# Side-chain replacements in a minibinder against a STAS domain-containing protein

The target is a STAS domain-containing protein from Actinomycetes.

Target sequence: MPLFRHHRRRSGPVPSSGREVVRLRGDLDARTVGRTGRHLLRMIEKGPDVLEVDLTELRHLSPVGCAAFFTAVRAARVRGTRLIITHPSDQARTAMRQIGLTYALTRWETGTR

Starting binder sequence: MSKLSKEELEKVSKKRRKKLTKIVSKKLDSIDKNDPGYFEKYAKILESQSEVMKENGVSSEDIQEVSFEYLQQM

Computed backbone of the complex, before any changes:
Amino acid sequence: MPLFRHHRRRSGPVPSSGREVVRLRGDLDARTVGRTGRHLLRMIEKGPDVLEVDLTELRHLSPVGCAAFFTAVRAARVRGTRLIITHPSDQARTAMRQIGLTYALTRWETGTR
Amino acid sequence: MSKLSKEELEKVSKKRRKKLTKIVSKKLDSIDKNDPGYFEKYAKILESQSEVMKENGVSSEDIQEVSFEYLQQM
């Protein structure tokens, strides 16, 4: 795995221990966005190379719930963590597209700017 | 206004996006991160700003670019 794909303060190669996974379940909406957002930020504070947010078991994502992802992406950028969102349902993809998150994450990965 | 050239329309769109990005960033950055309702307030601003842009004829492409520009900022 090329180390140059992300920035870290530590020098030299880092073993695969820098990957964390958060599996979301149930609903991510106005009632739960606070808890989920804080959870993601705590995981980013640990300083992983990669944080995967797995939506396999997420039943519903509201556009309001996407705030947890926006805040996490910004925090991950500050920490040098690569945040990826995996296994979104069609419903979740629609919510992310509606608020512009899908485009921003895709553009970010290509490094355009 | 169909009389503007493609190049002129693109310049107007870019200027509008930069202005919108500043407005959204200012609103989001004004939220106290220690506020117990921080994420809920954050979410409400994102939703309302997206709706306001759509109501004022901002294209889907421009809205997406504003989200990207915002995420690049600290």
């Amino acid at each position: 795995m090329p180390l140059f794909r992300h920035h870290r303060r530590r020098s030299g190669p880092v073993p695969s221990s820098g990957r964390e996974v958060v599996r979301l379940r149930g609903d991510l909406d106005a009632r739960t966005v606070g808890r989920t957002g804080r959870h993601l930020l705590r995981m980013i504070e640990k300083g992983p190379d990669v944080l995967e947010v797995d939506l396999t078991e997420l039943r519903h994502l509201s556009p309001v719930g996407c705030a947890a992802f926006f805040t996490a992406v910004r925090a991950a950028r500050v920490r040098g963590t690569r945040l990826i969102i995996t296994h979104p349902s069609d419903q979740a993809r629609t919510a992310m597209r509606q608020i512009g998150l899908t485009y921003a994450l895709t553009r970010w990965e290509t490094g355009t700017r | 206004m169909s009389k503007l050239s493609k190049e002129e329309l693109e310049k107007v769109s870019k200027k509008r996006r930069k202005k919108l990005t500043k407005i959204v960033s200012k609103k989001l950055d004004s939220i106290d991160k220690n506020d117990p309702g921080y994420f809920e307030k954050y979410a409400k601003i994102l939703e309302s700003q997206s709706e306001v842009m759509k109501e004022n004829g901002v294209s889907s492409e421009d809205i997406q670019e504003v989200s990207f520009e915002y995420l690049q900022q600290m």

All structures and binding outcomes here are predicted by a model, and none is an experimental measurement.

## Round 1

Tyr38→Arg, Phe39→Ala and Glu65→Leu go into the starting binder, our first parent sequence, and predicted binding is reduced. In the parent, Phe39 on helix 2 lies against target Val33, Gly34, Gly37, Arg38, Leu41 and Thr71, while binder Tyr38 only grazes that threonine. Glu65 on helix 3 forms a salt bridge with target Arg107. The model cannot place the variant reliably, but alanine would probably leave much of the phenylalanine's patch uncovered.

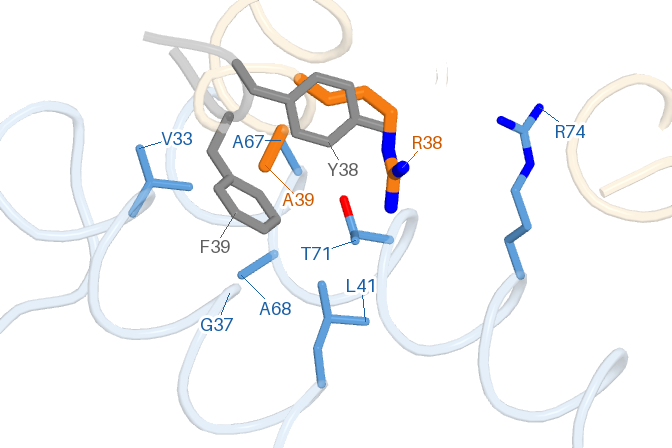
Phe39→Ala and Tyr38→Arg near target Val33, Gly37, Leu41 and Thr71, with old side chains gray, new ones orange and target residues blue. These views use one predicted model apiece and draw its polar contacts as dashes; the text follows the consensus of the predictions, so the two can differ.

## Round 2

With Phe39→Gln, Gln72→Leu and Gln73→Glu, the binder ranks worse than the parent sequence. Near the parent's C-terminus, Gln72 rests on target Trp108 and Gln73 makes a backbone hydrogen bond to target Arg74. The new binding mode is uncertain, so we cannot tell whether either survives. Putting a polar amide on the largely nonpolar patch under binder position 39 is a plausible cost.

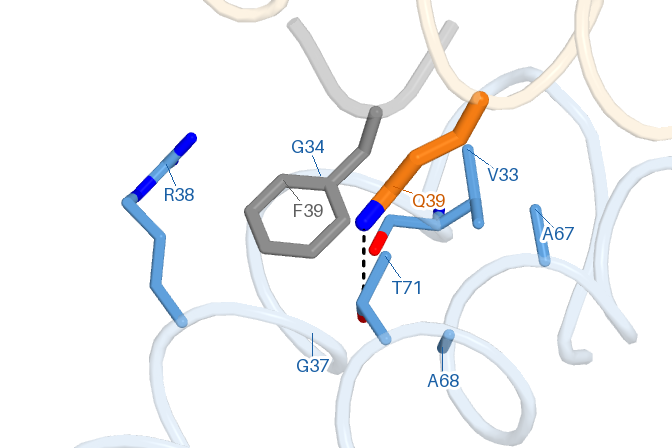
Phe39→Gln with target Val33, Gly34, Gly37, Arg38 and Thr71.

## Round 3

Phe39→Gln, now with Glu47→Leu and Gln64→Tyr, makes the design less likely to bind, by the model. Binder Glu47 had only brushed target Val64, and binder Gln64 lay against target Tyr103. No dependable complex emerges. The replacement shared with round 2 casts suspicion on the loss of the ring at 39, although neither round tests it alone.

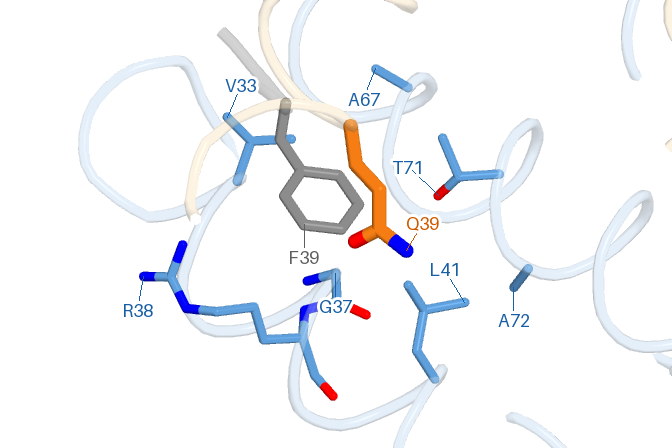
Phe39→Gln, with the variant laid onto the parent's pose, beside target Val33, Gly37, Arg38, Leu41 and Thr71.

## Round 4

The combination of Leu46→Arg, Ser67→Lys and Met74→Tyr is predicted to be deleterious. In the parent sequence, Leu46 sits among target Ala67, Phe70 and Ile99, and binder Ser67 touches target Phe70 and Gly100 while hydrogen bonding to the Ile99 backbone. The binder's terminal Met74 makes little contact. The variant's placement is unresolved, but long, charged side chains would probably be expensive to strip of water in this hydrophobic region.

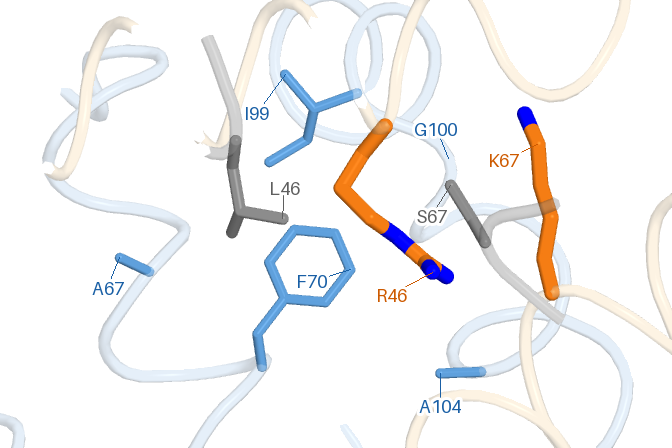
Ser67→Lys and Leu46→Arg with target Ala67, Phe70, Ile99 and Gly100.

## Round 5

Ala43→Leu, Glu47→Asn and Lys54→Arg, all on binder helix 2, give a variant that ranks worse. Ala43 was seated against target Val64, whereas Glu47 and Lys54 barely reached the target. Leucine may be too bulky where a methyl group sufficed, though there is no trustworthy structure of the variant to check this against.

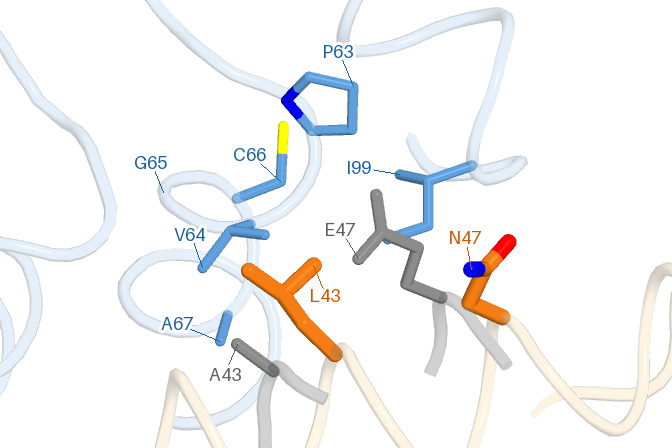
Ala43→Leu and Glu47→Asn, with the variant laid onto the parent's pose, near target Pro63, Val64, Ala67 and Ile99.

## Round 6

After Pro36→Leu, Phe39→Arg and Phe68→Ile, predicted binding is reduced. Pro36, in a binder loop, scarcely met target Arg38, but binder Phe68 lay against target Tyr103, Ala104, Arg107 and Trp108. The model finds no convincing arrangement for this variant. Removing an aromatic ring from each interface helix could account for that, as could bringing a positive charge at binder position 39 close to target Arg38.

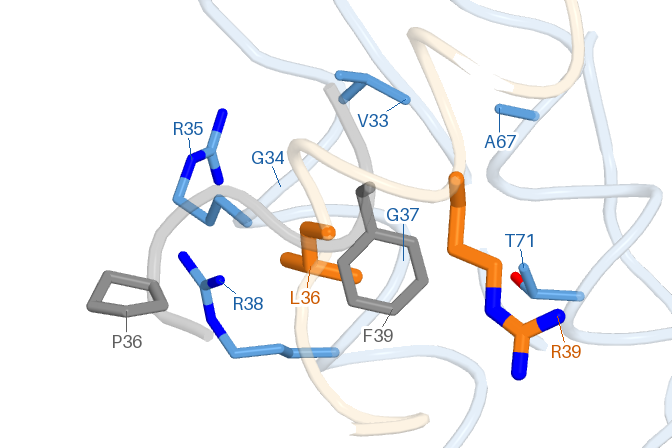
Phe39→Arg and Pro36→Leu, with the variant laid onto the parent's pose, near target Gly34, Gly37, Arg38 and Thr71.

## Round 7

Glu65→Lys is made alone, and predicted binding is improved. The glutamate on binder helix 3 packed against target Tyr103, hydrogen bonded to it and formed a salt bridge with target Arg107. The lysine merely skims Tyr103. These contacts do not explain the gain, a useful reminder that a salt bridge in a model need not be a net benefit. Lys65 is carried into the new parent sequence.

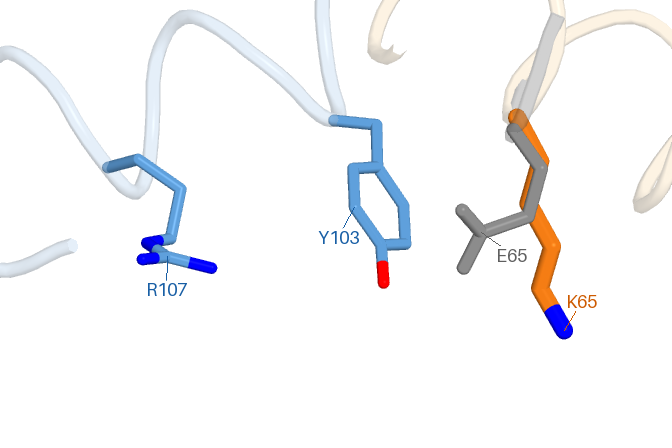
Glu65→Lys beside target Tyr103 and Arg107.

## Round 8

Phe39→Trp, Tyr42→Asn and Lys65→Trp leave the design far less likely to bind, by the model. Binder Tyr42 had covered target Ala67, Phe70 and Thr71, a surface that a short, polar asparagine could hardly span. Tryptophan may also be too large at 39, while Lys65 had little contact to lose. The variant cannot be positioned with confidence, so these remain inferences.

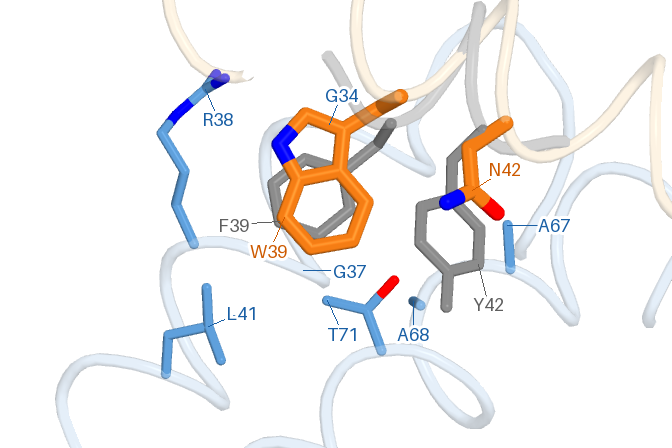
Phe39→Trp and Tyr42→Asn with target Gly34, Gly37, Leu41, Ala67 and Thr71.

## Round 9

Ser60→Glu is predicted to be about neutral. The serine, on binder helix 3, had no consistent partner, and the glutamate only just reaches target Arg97 and Gln98. Hydrogen bonds appear from binder Gln64 to the backbone of target Arg97, and from the backbone of binder Gln73 to target Arg74, without evident benefit. Position 60 looks peripheral, and the parent sequence keeps its serine.

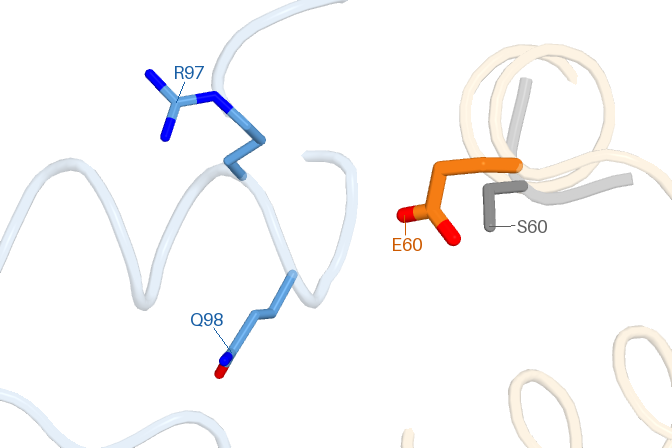
Ser60→Glu beside target Arg97 and Gln98.

## Round 10

With Phe39→Tyr, Glu47→Val and Ser67→Met, the design ranks far better and becomes the parent sequence. Binder Val47 packs against target Pro63, Val64 and Ile99, nonpolar residues that the glutamate hardly engaged. Binder Met67 gives up the serine's hydrogen bond to the target Ile99 backbone but stays on Phe70 and Gly100. Binder Tyr39 retains the phenylalanine's contacts except for target Leu41.

Elsewhere, binder Gln64 gains hydrogen bonds to the backbone of target Arg97 and Tyr103. A better hydrophobic match at 47 and 67 is a reasonable reading, but the credit belongs to the three replacements together.

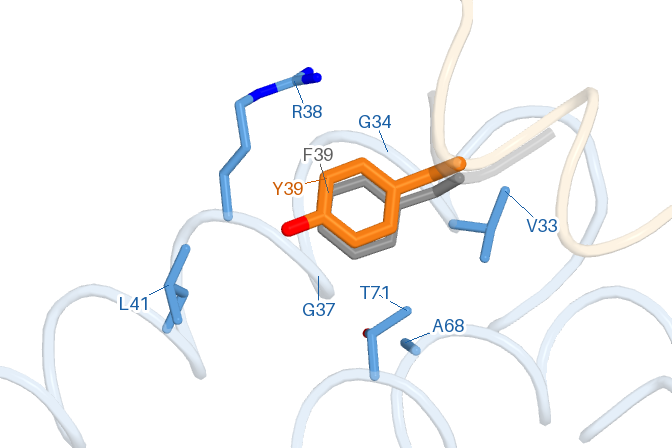
Phe39→Tyr with target Val33, Gly34, Gly37, Arg38, Leu41 and Thr71.

## Round 11

Tyr39→Phe, Ser50→Val and Met74→Asn follow, and predicted binding is greatly improved. The restored binder Phe39 regains target Leu41 and lets go of Val33. Binder Val50 settles on target Ile99, which the serine only grazed, plausibly extending the nonpolar face formed by Leu46 and Val47. At the binder's end, Asn74 loses the methionine's contact with target Val78 and barely reaches Arg77.

Binder Gln64 also gains packing and a hydrogen bond with target Thr102, while losing its bond to the Tyr103 backbone. The separate contributions are unknown, and all three replacements pass into the parent sequence.

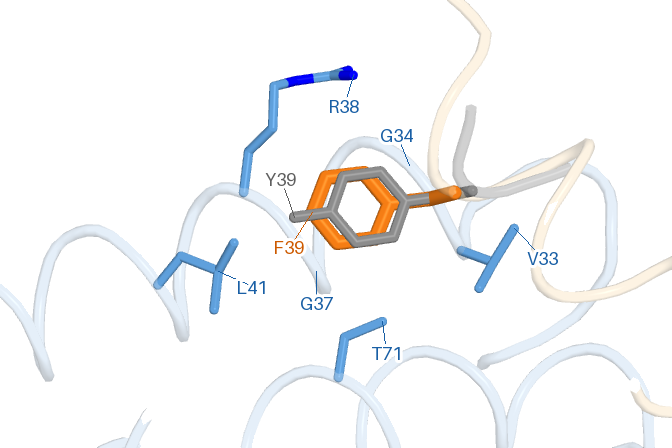
Tyr39→Phe with target Val33, Gly34, Gly37, Arg38, Leu41 and Thr71.

## Round 12

Together, Ala43→Tyr, Met67→Gln and Tyr70→Phe are predicted to be strongly deleterious. Binder Tyr43 adds target Pro63 and Ile99 to the alanine's contact with Val64, but binder Tyr42 and Leu46 both come off target Ala67, suggesting that the larger side chain shifts helix 2. Binder Gln67 trades packing on target Phe70 for a hydrogen bond to the Ile99 backbone. The ring at binder position 70 keeps its partners, target Phe70 and Arg74.

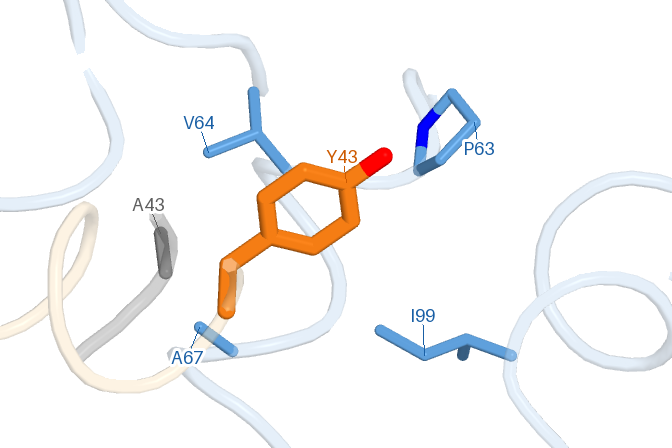
Ala43→Tyr among target Pro63, Val64, Ala67 and Ile99.

## Round 13

The single replacement Met67→Phe ranks far worse than the parent sequence. The ring still meets target Phe70 but no longer sits on Gly100, and binder Gln64 loses its hydrogen bonds to target Leu101 and Thr102. Here the effect can be assigned to one position, and hydrophobicity alone is evidently not enough. Flexible, unbranched methionine probably fits beside the target backbone in a way that a rigid ring cannot.

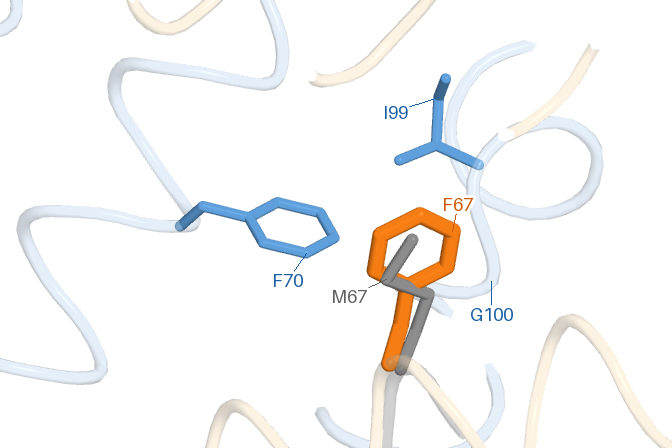
Met67→Phe with target Phe70, Ile99 and Gly100.

## Round 14

When Phe39→Leu, Val47→Ala and Phe68→Leu are combined, predicted binding is greatly reduced. Binder Leu39 falls short of target Leu41, binder Ala47 hardly touches target Val64 and Ile99, and binder Leu68 keeps target Tyr103 but loses Arg107. Each side chain stays nonpolar yet shrinks, so thinner packing is the likely cause. A new salt bridge between binder Glu40 and target Arg38 does not make up the difference.

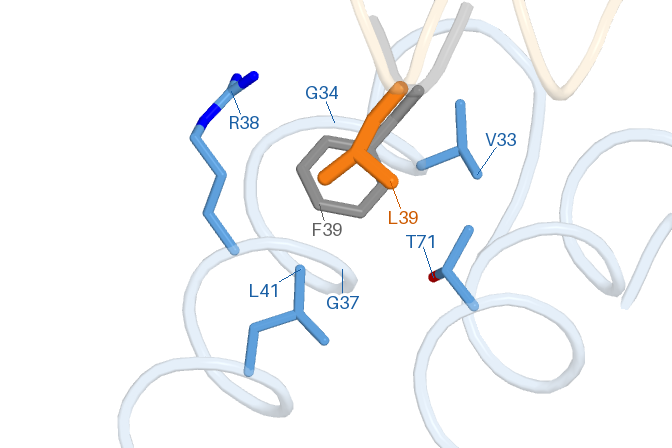
Phe39→Leu with target Gly34, Gly37, Arg38, Leu41 and Thr71.

## Round 15

A binder carrying Phe39→Tyr, Leu46→Phe and Leu71→Met is much less likely to bind, by the model. Its Tyr39 touches only target Thr71, and its Phe46 keeps target Phe70 while losing Ala67 and Ile99. Binder Met71 retains the leucine's contacts and adds target Ala104 and a backbone hydrogen bond to Arg77. Since tyrosine sat well at 39 in round 10, the bulkier residue at 46 may be lifting helix 2 away.

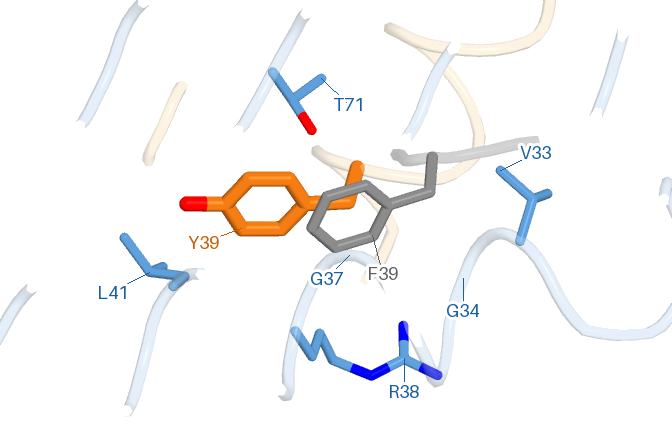
Phe39→Tyr beside target Val33, Gly34, Gly37, Leu41 and Thr71.

## Round 16

Phe39→Gln, Leu46→Glu and Phe68→Tyr produce a design that ranks far worse. Binder Gln39 makes only a glancing contact with target Leu41. Binder Glu46 leaves target Ala67 and Ile99 and pairs with Arg74, which loses its salt bridge to binder Asp29. Binder Tyr68 stays on target Tyr103 and exchanges Arg107 for Ala104. Helix 2 thus seems to surrender much of its nonpolar packing for a salt bridge that merely replaces another.

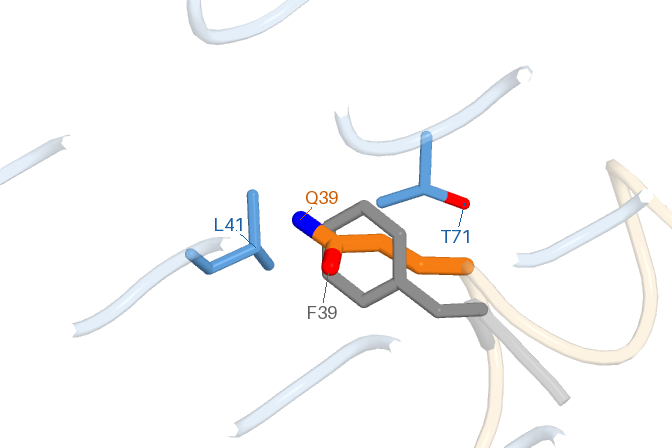
Phe39→Gln, with the parent binder laid onto the new pose, near target Leu41 and Thr71.

## Round 17

The set Phe39→Leu, Glu40→Val and Gln64→His is predicted to be deleterious. Binder Leu39 again misses target Leu41, and binder Val40 only brushes target Val33, where the glutamate had packed. Binder His64 preserves the hydrogen bond to the backbone of target Arg97 but loses those to Leu101 and Thr102. Glutamine's flexible amide, able to donate and accept at once, probably suits this stretch of backbone better than an imidazole does.

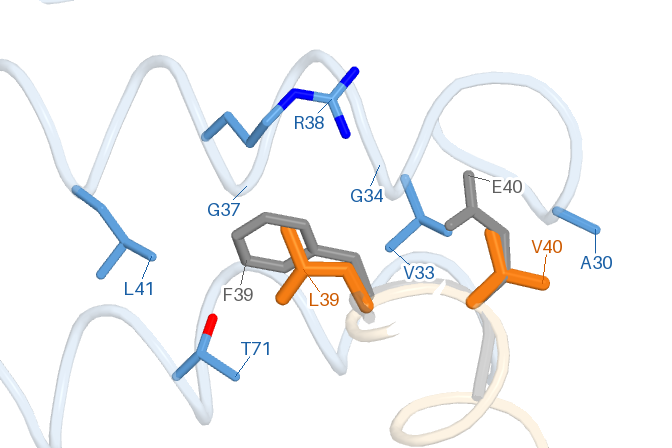
Phe39→Leu and Glu40→Val with target Ala30, Val33, Gly37, Arg38 and Leu41.

## Round 18

With Lys65→Met, Leu71→Arg and Gln73→Phe, predicted binding is sharply reduced. Binder positions 65 and 73 keep their contacts with target Tyr103 and Arg74, respectively, which directs attention to 71. Leucine there lay against target Phe70, Val73 and Arg74, whereas arginine leaves Arg74, reaches Leu101 and hydrogen bonds to the Gly100 backbone. Binder Gln64 loses its bond to the target Leu101 backbone. The charged group may be intruding on a site better served by leucine.

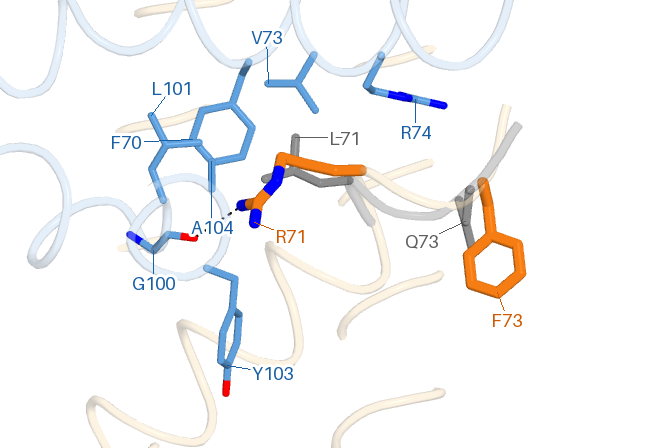
Leu71→Arg and Gln73→Phe with target Phe70, Val73, Arg74, Gly100 and Leu101.

## Round 19

Met67→Val, Leu71→Val and Asn74→Glu rank far worse as a group than the parent sequence. Binder Val67 touches target Phe70 but not Gly100, and binder Gln64 loses its hydrogen bonds to the backbone of target Arg97 and Leu101, echoing round 13. Binder Val71 keeps the leucine's partners, and Glu74 stays at the margin. Valine may be too short at 67, and its β-branching could also make helix 3 less stable.

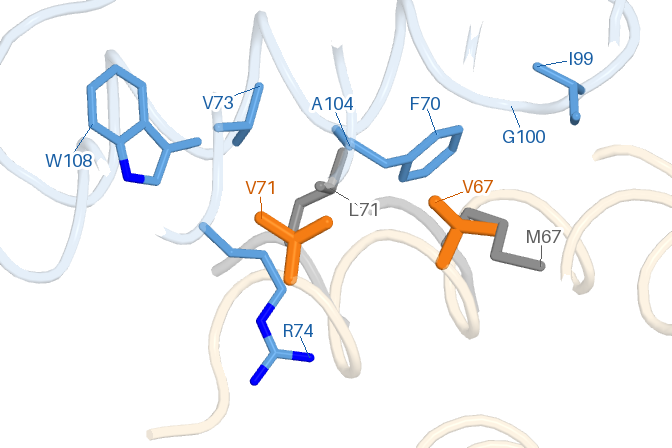
Leu71→Val and Met67→Val with target Phe70, Val73, Arg74 and Gly100.

## The best design and what the target wants

The round 11 design is the best of the series and ranks far better than the start, from which it differs by Glu47→Val, Ser50→Val, Glu65→Lys, Ser67→Met and Met74→Asn.

Final binder sequence: MSKLSKEELEKVSKKRRKKLTKIVSKKLDSIDKNDPGYFEKYAKILVSQVEVMKENGVSSEDIQKVMFEYLQQN

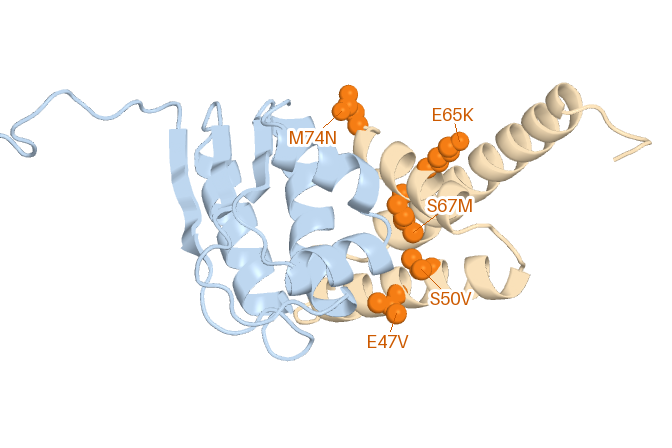
The whole final complex, with the target pale blue, the binder pale orange and side chains that differ from the start as orange spheres.

The predictions favor a closely fitted, largely nonpolar face on binder helix 2. Phe39 covers the target helix around Gly34 and Gly37, where the absence of side chains presumably leaves room for a ring. Tyrosine can also serve, but every variant with another residue there ranks worse, though always alongside other replacements. Binder Tyr42 and Leu46 cover target Ala67 and Phe70, a small Ala43 meets target Val64, and valines at 47 and 50 engage target Ile99.

On helix 3, the model favors methionine at 67 against target Phe70 and Gly100, with glutamine at 64 hydrogen bonding to the backbone of target Arg97, Leu101 and Thr102. Binder Phe68 rests on target Tyr103 and Arg107, and binder Tyr70 and Leu71 on target Phe70 and Arg74. Only two preferences are isolated by single replacements: methionine over phenylalanine at 67, and lysine over glutamate at 65.

The combined replacements suggest avoiding charges at binder positions 46, 67 and 71, extra bulk at 43 and 46, and smaller side chains at 39, 47 and 68. Overall, the predictions favor nonpolar side chains of matching size and shape around target Phe70 and Ile99, and an added hydrogen bond or salt bridge does not rescue the variants that lose this fit.